# Reshaping a nanobody against a DUF5678 protein

The target is a DUF5678 domain-containing protein from Chloroflexota: MYDIAERAEFIAKGQKVYEKLKGELEPAHEGEIVAIHPQSGDHFLGKSLNVADEKAFAKYPDQWLYFVRIGSPEATLPLKTW

The starting nanobody, numbered sequentially rather than by an antibody scheme: QVQLQESGGGLVQAGGSLRLSCAASGTGYIIDIMGWYRQAPGKERELVAGITSGGVARYADSVKGRFTISRDNAKNTVYLQMNSLKPEDTAVYYCAVVAEDIGGGGGFYEYWGQGTQVTVSS

Modelled complex:
Amino acid sequence: MYDIAERAEFIAKGQKVYEKLKGELEPAHEGEIVAIHPQSGDHFLGKSLNVADEKAFAKYPDQWLYFVRIGSPEATLPLKTW
Amino acid sequence: QVQLQESGGGLVQAGGSLRLSCAASGTGYIIDIMGWYRQAPGKERELVAGITSGGVARYADSVKGRFTISRDNAKNTVYLQMNSLKPEDTAVYYCAVVAEDIGGGGGFYEYWGQGTQVTVSS
């Protein structure tokens, strides 16, 4: 659980990475899920939340990632990988 | 909104077993991931086990081989079978889920239960 300021900074970093990837991700992967590791700029694609999370967990286990439904700017979630 | 109802906690002697249950209820959501976290006094909350809707389970190293997570997708209920319990397993156990909004813009939400106490006496 992060404090409000730490959460906001995390989201802002994740969103910056998404914006850099946007041309690659939209429209080719619209409706799919991307898990973004804001600190490194890495990203992991999945057709579902579960798939993106699995890929992210393999490299960043038990870490917070920024999950986004591609093409849906309000459909985002900071989530610790499982 | 998703509501979580936990049950199955209690007092047990070391070497004993408990089975936790958590039922998720609510309309307009799909439950993608369900899991259990725990928090002992003076410690941070930690993941115990999680399971996806496809049945892929993951465990903290401290519970591997002793705990088994499972879920019933028809009932949106997750279970934690806890065997060979140790005093170190004493904690409040929290159910948590990640849900997907069917009717909206496809948003994702994390929901938490109120917690259930597990106490393992030596």

Every structure and binding outcome here comes from computation, not experiment.

## Round 1: D32H+F108L

Is binding up, down or flat after D32H+F108L?

Result: Up, as modelled.

In CDR1, His32 keeps the aspartate's contact with target Leu49 and adds Asn50. In CDR3, Phe108 lay against target Ile33, Leu49, Arg69 and Leu77; leucine trades Leu49 and Arg69 for Phe67 and Ala75. A branched side chain may suit this hydrophobic patch, though either substitution could explain the gain. The variant becomes the template, the design that later rounds build on.

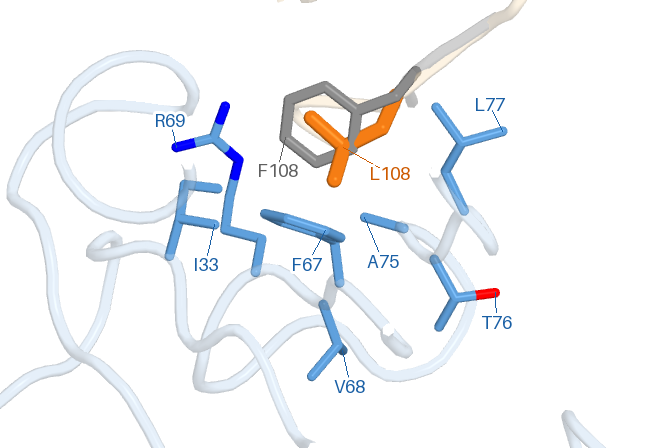
F108L near target Ile33, Phe67 and Leu77, with the old side chain gray, the new one orange and target residues blue. These views use one predicted model apiece and draw its polar contacts as dashes; the description keeps to bonds found in a majority of the models.

## Round 2: V56S+G107P

Does V56S+G107P tend to improve or spoil binding?

Result: It tends to spoil predicted binding, badly.

Val56 in CDR2 only grazes target Trp82, as Gly107 in CDR3 does target Ala75. The variant cannot be placed confidently on the target. Proline may restrict the loop beside binder Leu108, but its effect is not isolated.

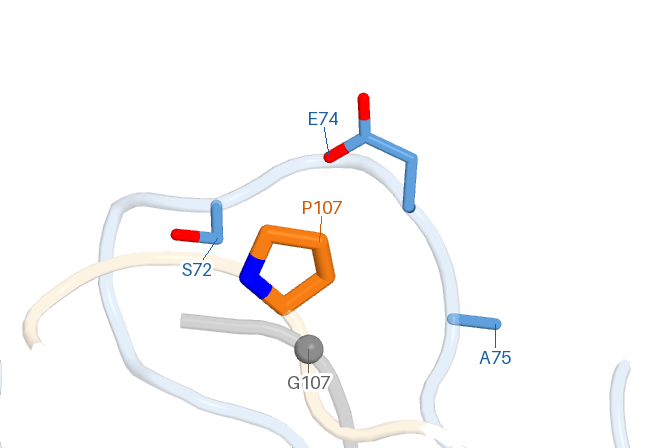
G107P beside target Ser72, Glu74 and Ala75.

## Round 3: G50I+E110V

Would G50I+E110V make a stronger or weaker candidate?

Result: Far weaker, the prediction suggests.

Gly50 in CDR2 sits at the edge of target Trp82, and Glu110 in CDR3 skims target Leu77 and Leu79. No reliable pose emerges once both are replaced, and these faint contacts do not explain why.

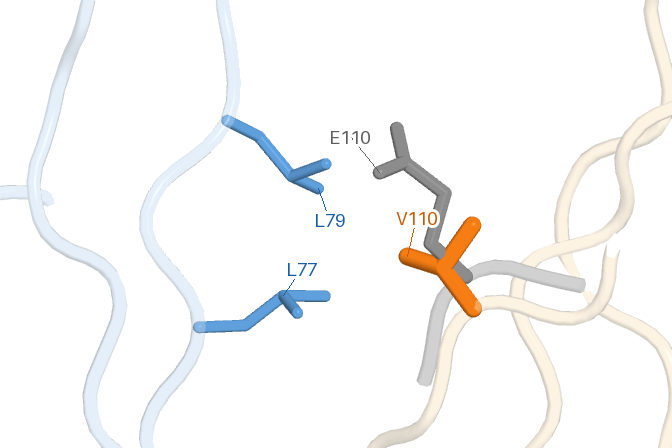
E110V near target Leu77 and Leu79.

## Round 4: I33M+R58Q+E110D

Is binding gained or reduced with I33M+R58Q+E110D?

Result: Greatly reduced, by computation.

Binder Ile33 in CDR1 rests on target Trp82. Arg58 in CDR2 lies against target Phe57 and Trp82, hydrogen-bonding to the latter's backbone, while binder Glu110 is peripheral. The variant has no dependable placement, perhaps because two partners of Trp82 change at once.

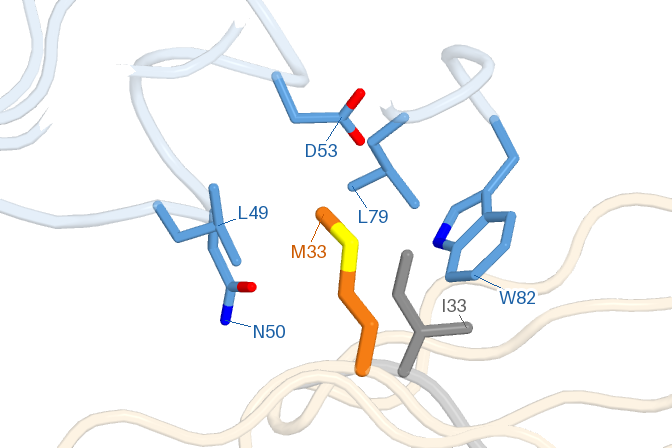
I33M near target Leu49, Asp53 and Trp82.

## Round 5: V56L+V98L

What's the likely effect of V56L+V98L?

Result: A large predicted loss in binding.

Val98 in CDR3 sits against target Leu79, and binder Val56 brushes target Trp82. Both positions stay hydrophobic, yet the pose becomes uncertain. At least one may lack room for leucine.

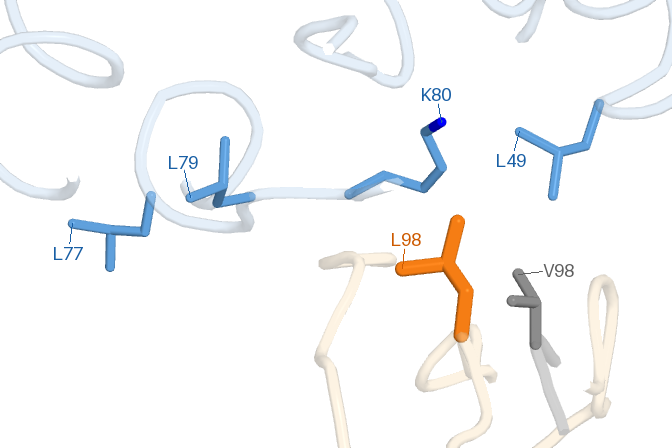
V98L beside target Leu49, Leu77 and Leu79.

## Round 6: G107F

Up, down or flat: where does binding go after G107F?

Result: Sharply down, in the prediction.

Binder Gly107 hardly meets target Ala75, yet this substitution alone leaves no convincing complex. A bulky aromatic ring may crowd the loop that presents binder Leu108.

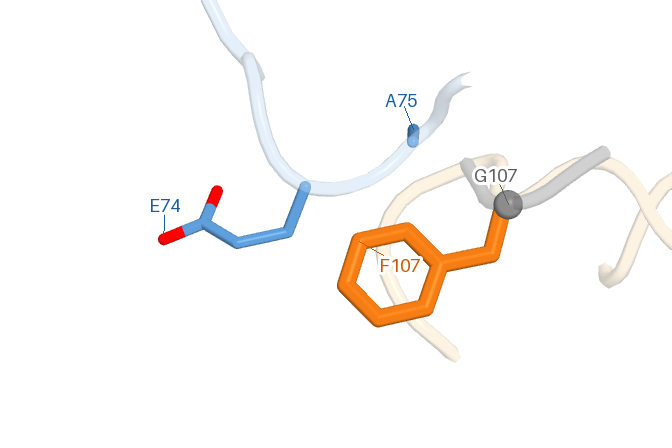
G107F next to target Glu74 and Ala75.

## Round 7: I51P+Y109S

Is I51P+Y109S expected to improve or spoil binding?

Result: Neither, by prediction.

In CDR2, Pro51 settles against target Trp82, which isoleucine only grazed. In CDR3, Ser109 skims target Leu77 as tyrosine did. The pose shifts: binder Ser53 gains contact with target Asn50, binder Gly106 loses its backbone hydrogen bond to target Arg69, and binder Leu108 leaves target Ile33 and Phe67. Gains and losses may cancel, and the template stays.

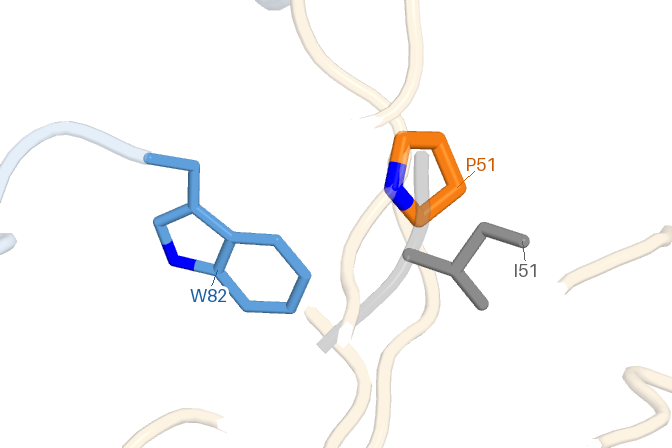
I51P beside target Trp82.

## Round 8: L108F+E110D

Would L108F+E110D be a stronger or weaker candidate?

Result: Weaker, as modelled.

Binder Leu108 nestles among target Ile33, Phe67, Ala75 and Leu77. Restoring phenylalanine while shortening the peripheral Glu110 leaves the pose unresolved. This fits a preference for leucine, although E110D may contribute.

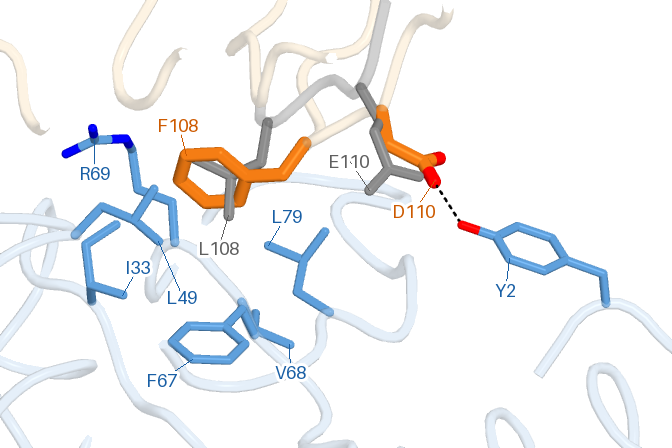
L108F+E110D with target Tyr2, Ile33, Phe67 and Leu79.

## Round 9: I30S+L108W

Is binding gained or reduced with I30S+L108W?

Result: Predicted binding is greatly reduced.

Ile30 in CDR1 has no lasting target contact, whereas binder Leu108 occupies the hydrophobic patch. The variant finds no reliable placement. Tryptophan may be too large, though an indirect effect of Ser30 remains possible.

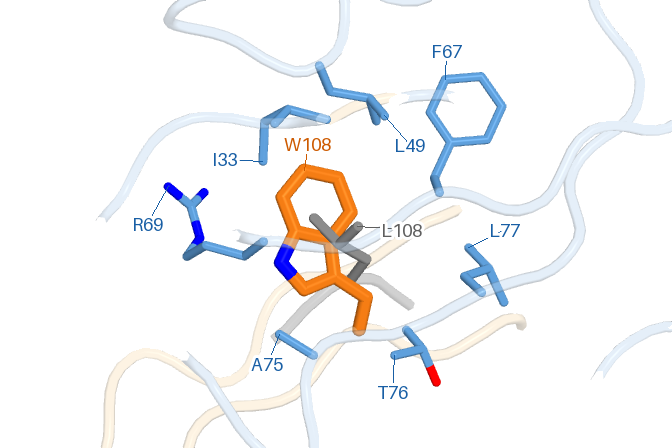
L108W among target Ile33, Leu49, Phe67 and Leu77.

## Round 10: H32V+I51M+G107Q

What's the likely effect of H32V+I51M+G107Q?

Result: A steep loss in computed binding.

Binder His32 leans on target Leu49 and Asn50, while binder Ile51 and Gly107 make only glancing contacts. Losing histidine's packing may matter, but three substitutions and no trustworthy pose leave the cause open.

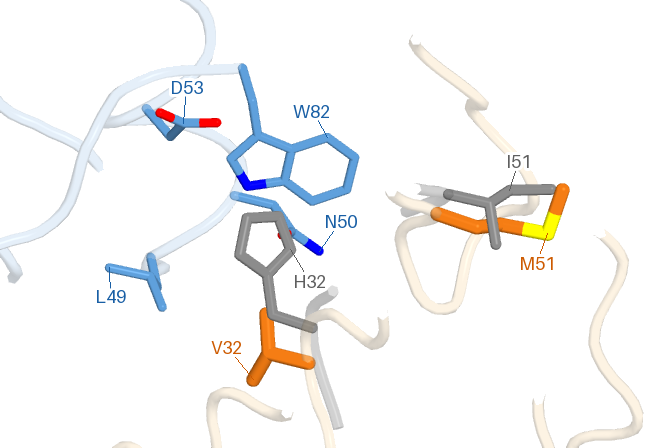
H32V+I51M near target Leu49, Asn50 and Trp82.

## Round 11: D101E

Is binding up, down or flat after D101E?

Result: Up, by prediction.

Asp101 in CDR3 scarcely reaches target Arg69, whereas Glu101 makes a backbone hydrogen bond to it. The charge is unchanged, so the longer side chain may help by adjusting how the loop sits. D101E joins the template.

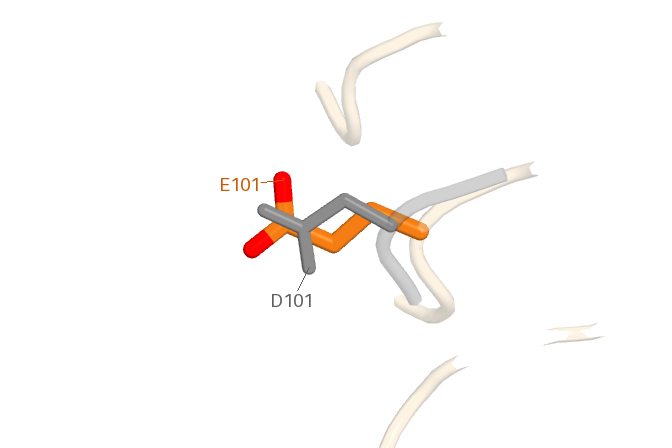
D101E, with no target residue close enough to draw.

## Round 12: T52D+G105K+L108Y

Does T52D+G105K+L108Y tend to improve or spoil binding?

Result: It spoils modelled binding severely.

Thr52 in CDR2 rests on target Trp82, Gly105 in CDR3 lies near target Arg69, and binder Leu108 fills the hydrophobic patch. No clear pose survives. Charge against the tryptophan, lysine near arginine and an oversized tyrosine are all plausible causes.

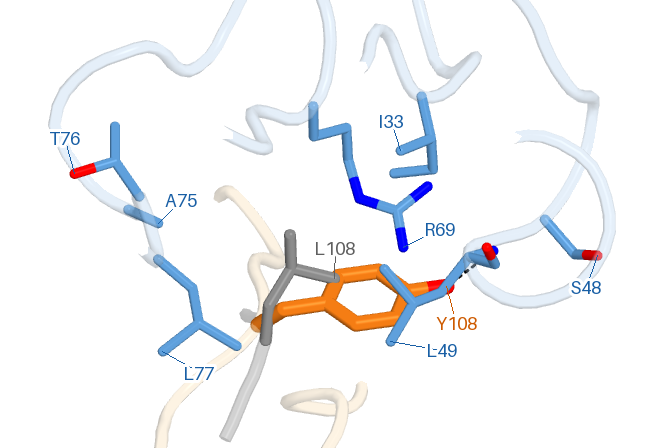
L108Y among target Ile33, Leu49 and Leu77.

## Round 13: G50D

Would G50D make a stronger or weaker candidate?

Result: Much weaker, the prediction suggests.

Binder Gly50 brushes target Trp82, but Asp50 finds no steady partner, and binder Leu108 loses target Ala75. In this template, the carboxylate may give up contact with water without gaining anything in return.

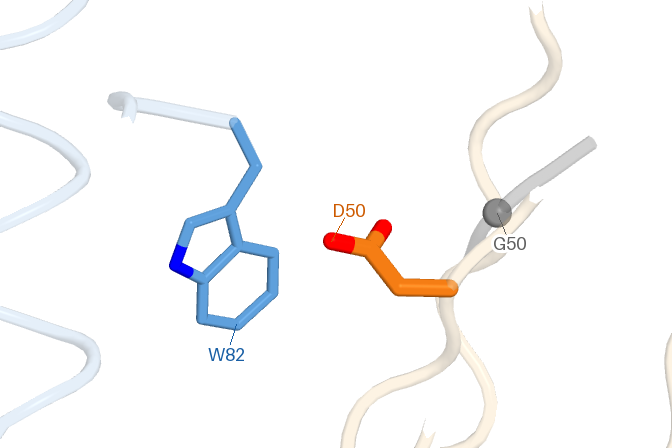
G50D near target Trp82.

## Round 14: G50D+R58K+A99G

Is binding gained or reduced with G50D+R58K+A99G?

Result: Gained, as computed.

Binder Asp50 now presses against target Trp82 and hydrogen-bonds to it. Lys58 keeps arginine's packing on Trp82, but exchanges the Phe57 contact and backbone bond for a salt bridge with target Asp62. Gly99 in CDR3, like alanine, only grazes target Leu49.

Elsewhere, binder His32 gains a hydrogen bond to target Asn50, binder Val56 replaces framework Leu47 against Trp82, and binder Glu100 loses packing on target Arg69.

G50D hurt alone, so its effect appears to depend on context; perhaps lysine leaves it more room. All three substitutions enter the template.

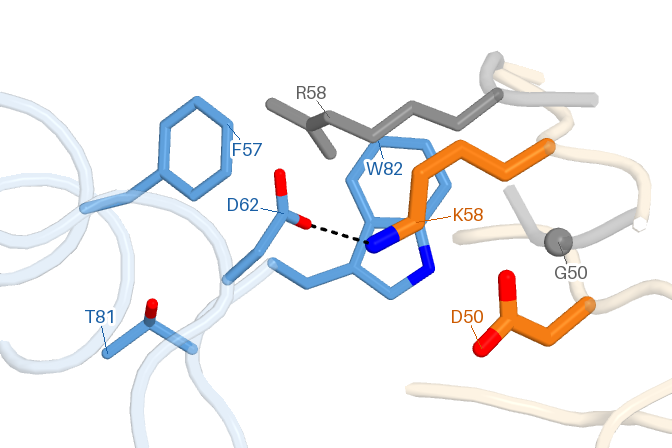
R58K+G50D near target Phe57, Asp62 and Trp82.

## Round 15: H32N

What's the likely effect of H32N?

Result: A large loss in predicted binding.

Binder His32 hydrogen-bonds to target Asn50 and Asp53. Asparagine keeps the Asn50 bond and adds contact with target Trp82, but loses the Asp53 bond. Binder Asp50 and Val56 also let go of Trp82, suggesting that the disturbance spreads into CDR2.

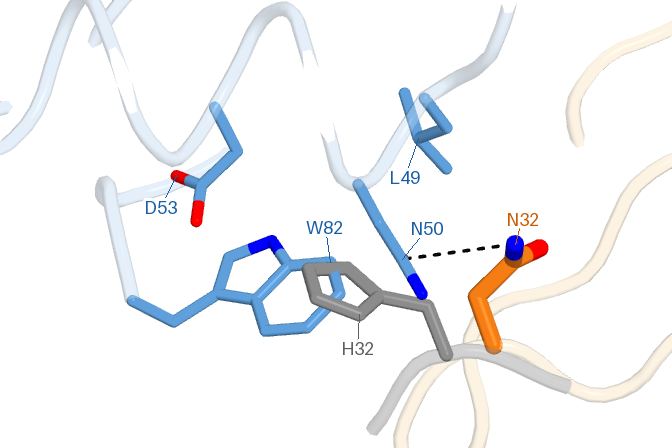
H32N near target Asn50, Asp53 and Trp82.

## Round 16: I33Y+G107N

Is binding up, down or flat after I33Y+G107N?

Result: Up, as modelled.

Binder Tyr33 keeps isoleucine's contact with target Trp82, reaches Asn50 and hydrogen-bonds to Asp53. A hydroxyl-tipped ring plausibly suits this partly aromatic, partly polar surface. Binder Asn107 stays peripheral, skimming target Arg69, Glu74 and Ala75.

Binder His32 loses both hydrogen bonds, while Val98 and Leu108 gain packing on target Leu49, and Glu100 on target Ser48. Neither substitution is tested alone, and both join the template.

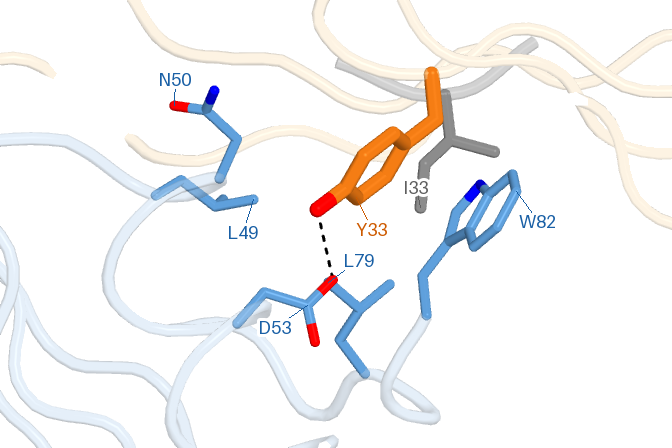
I33Y near target Asn50, Asp53 and Trp82.

## Round 17: E100F+G105A

Does E100F+G105A tend to improve or spoil binding?

Result: It is predicted to spoil it badly.

Glu100 in CDR3 touches target Ser48, hydrogen-bonds to the backbone of Leu49 and forms a salt bridge with Arg69. Phenylalanine's ring can make neither polar interaction, which may explain the lack of a credible pose. Alanine at binder position 105 could also stiffen the loop.

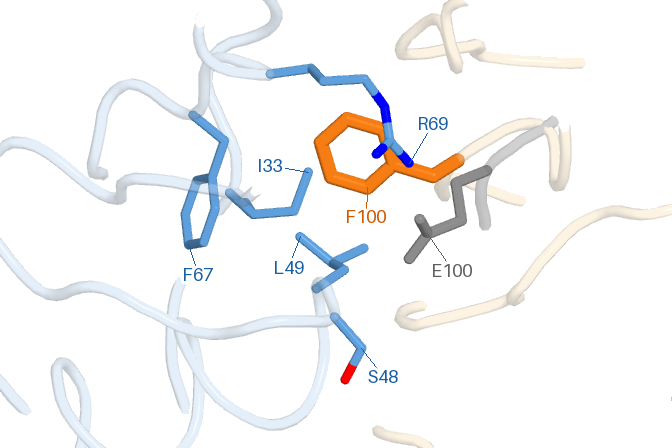
E100F near target Ser48, Leu49 and Arg69.

## The final design: D32H+I33Y+G50D+R58K+A99G+D101E+G107N+F108L

The best design comes from round 16, with a confidently modelled interface and far better predicted binding than the start: QVQLQESGGGLVQAGGSLRLSCAASGTGYIIHYMGWYRQAPGKERELVADITSGGVAKYADSVKGRFTISRDNAKNTVYLQMNSLKPEDTAVYYCAVVGEEIGGGGNLYEYWGQGTQVTVSS

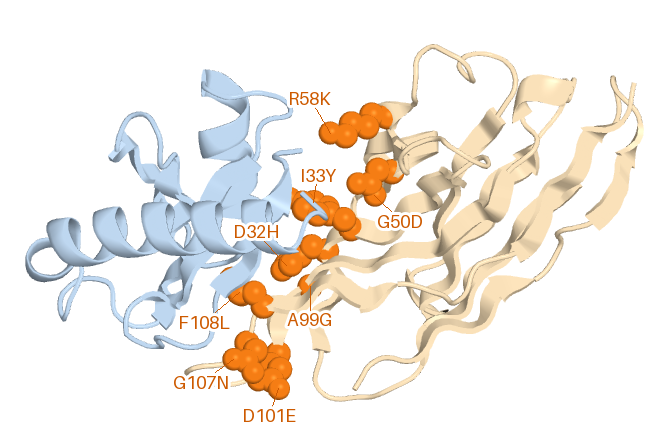
The final complex, with the target pale blue, the binder pale orange and side chains that differ from the start as orange spheres.

## What this target wants

The predictions favor medium-sized aliphatic side chains on the hydrophobic patch: binder Leu108 among target Ile33, Leu49, Phe67 and Leu77, and binder Val98 against target Leu49 and Leu79. Nearby, they favor an acid at binder position 100 to pair with target Arg69, which also bonds to the backbone of binder Gly106. Glutamate fares better than aspartate at 101.

Around target Trp82, the favored binder set is Tyr33, Asp50, Thr52 and Lys58, with tyrosine bonding to target Asp53 and lysine pairing with target Asp62. Binder His32 covers target Leu49 and Asn50.

The predictions argue against Phe107, Asn32 and introducing Asp50 on its own. Aromatics at binder positions 100 and 108, and replacements for Glu110, also look risky, though these appear only alongside other substitutions.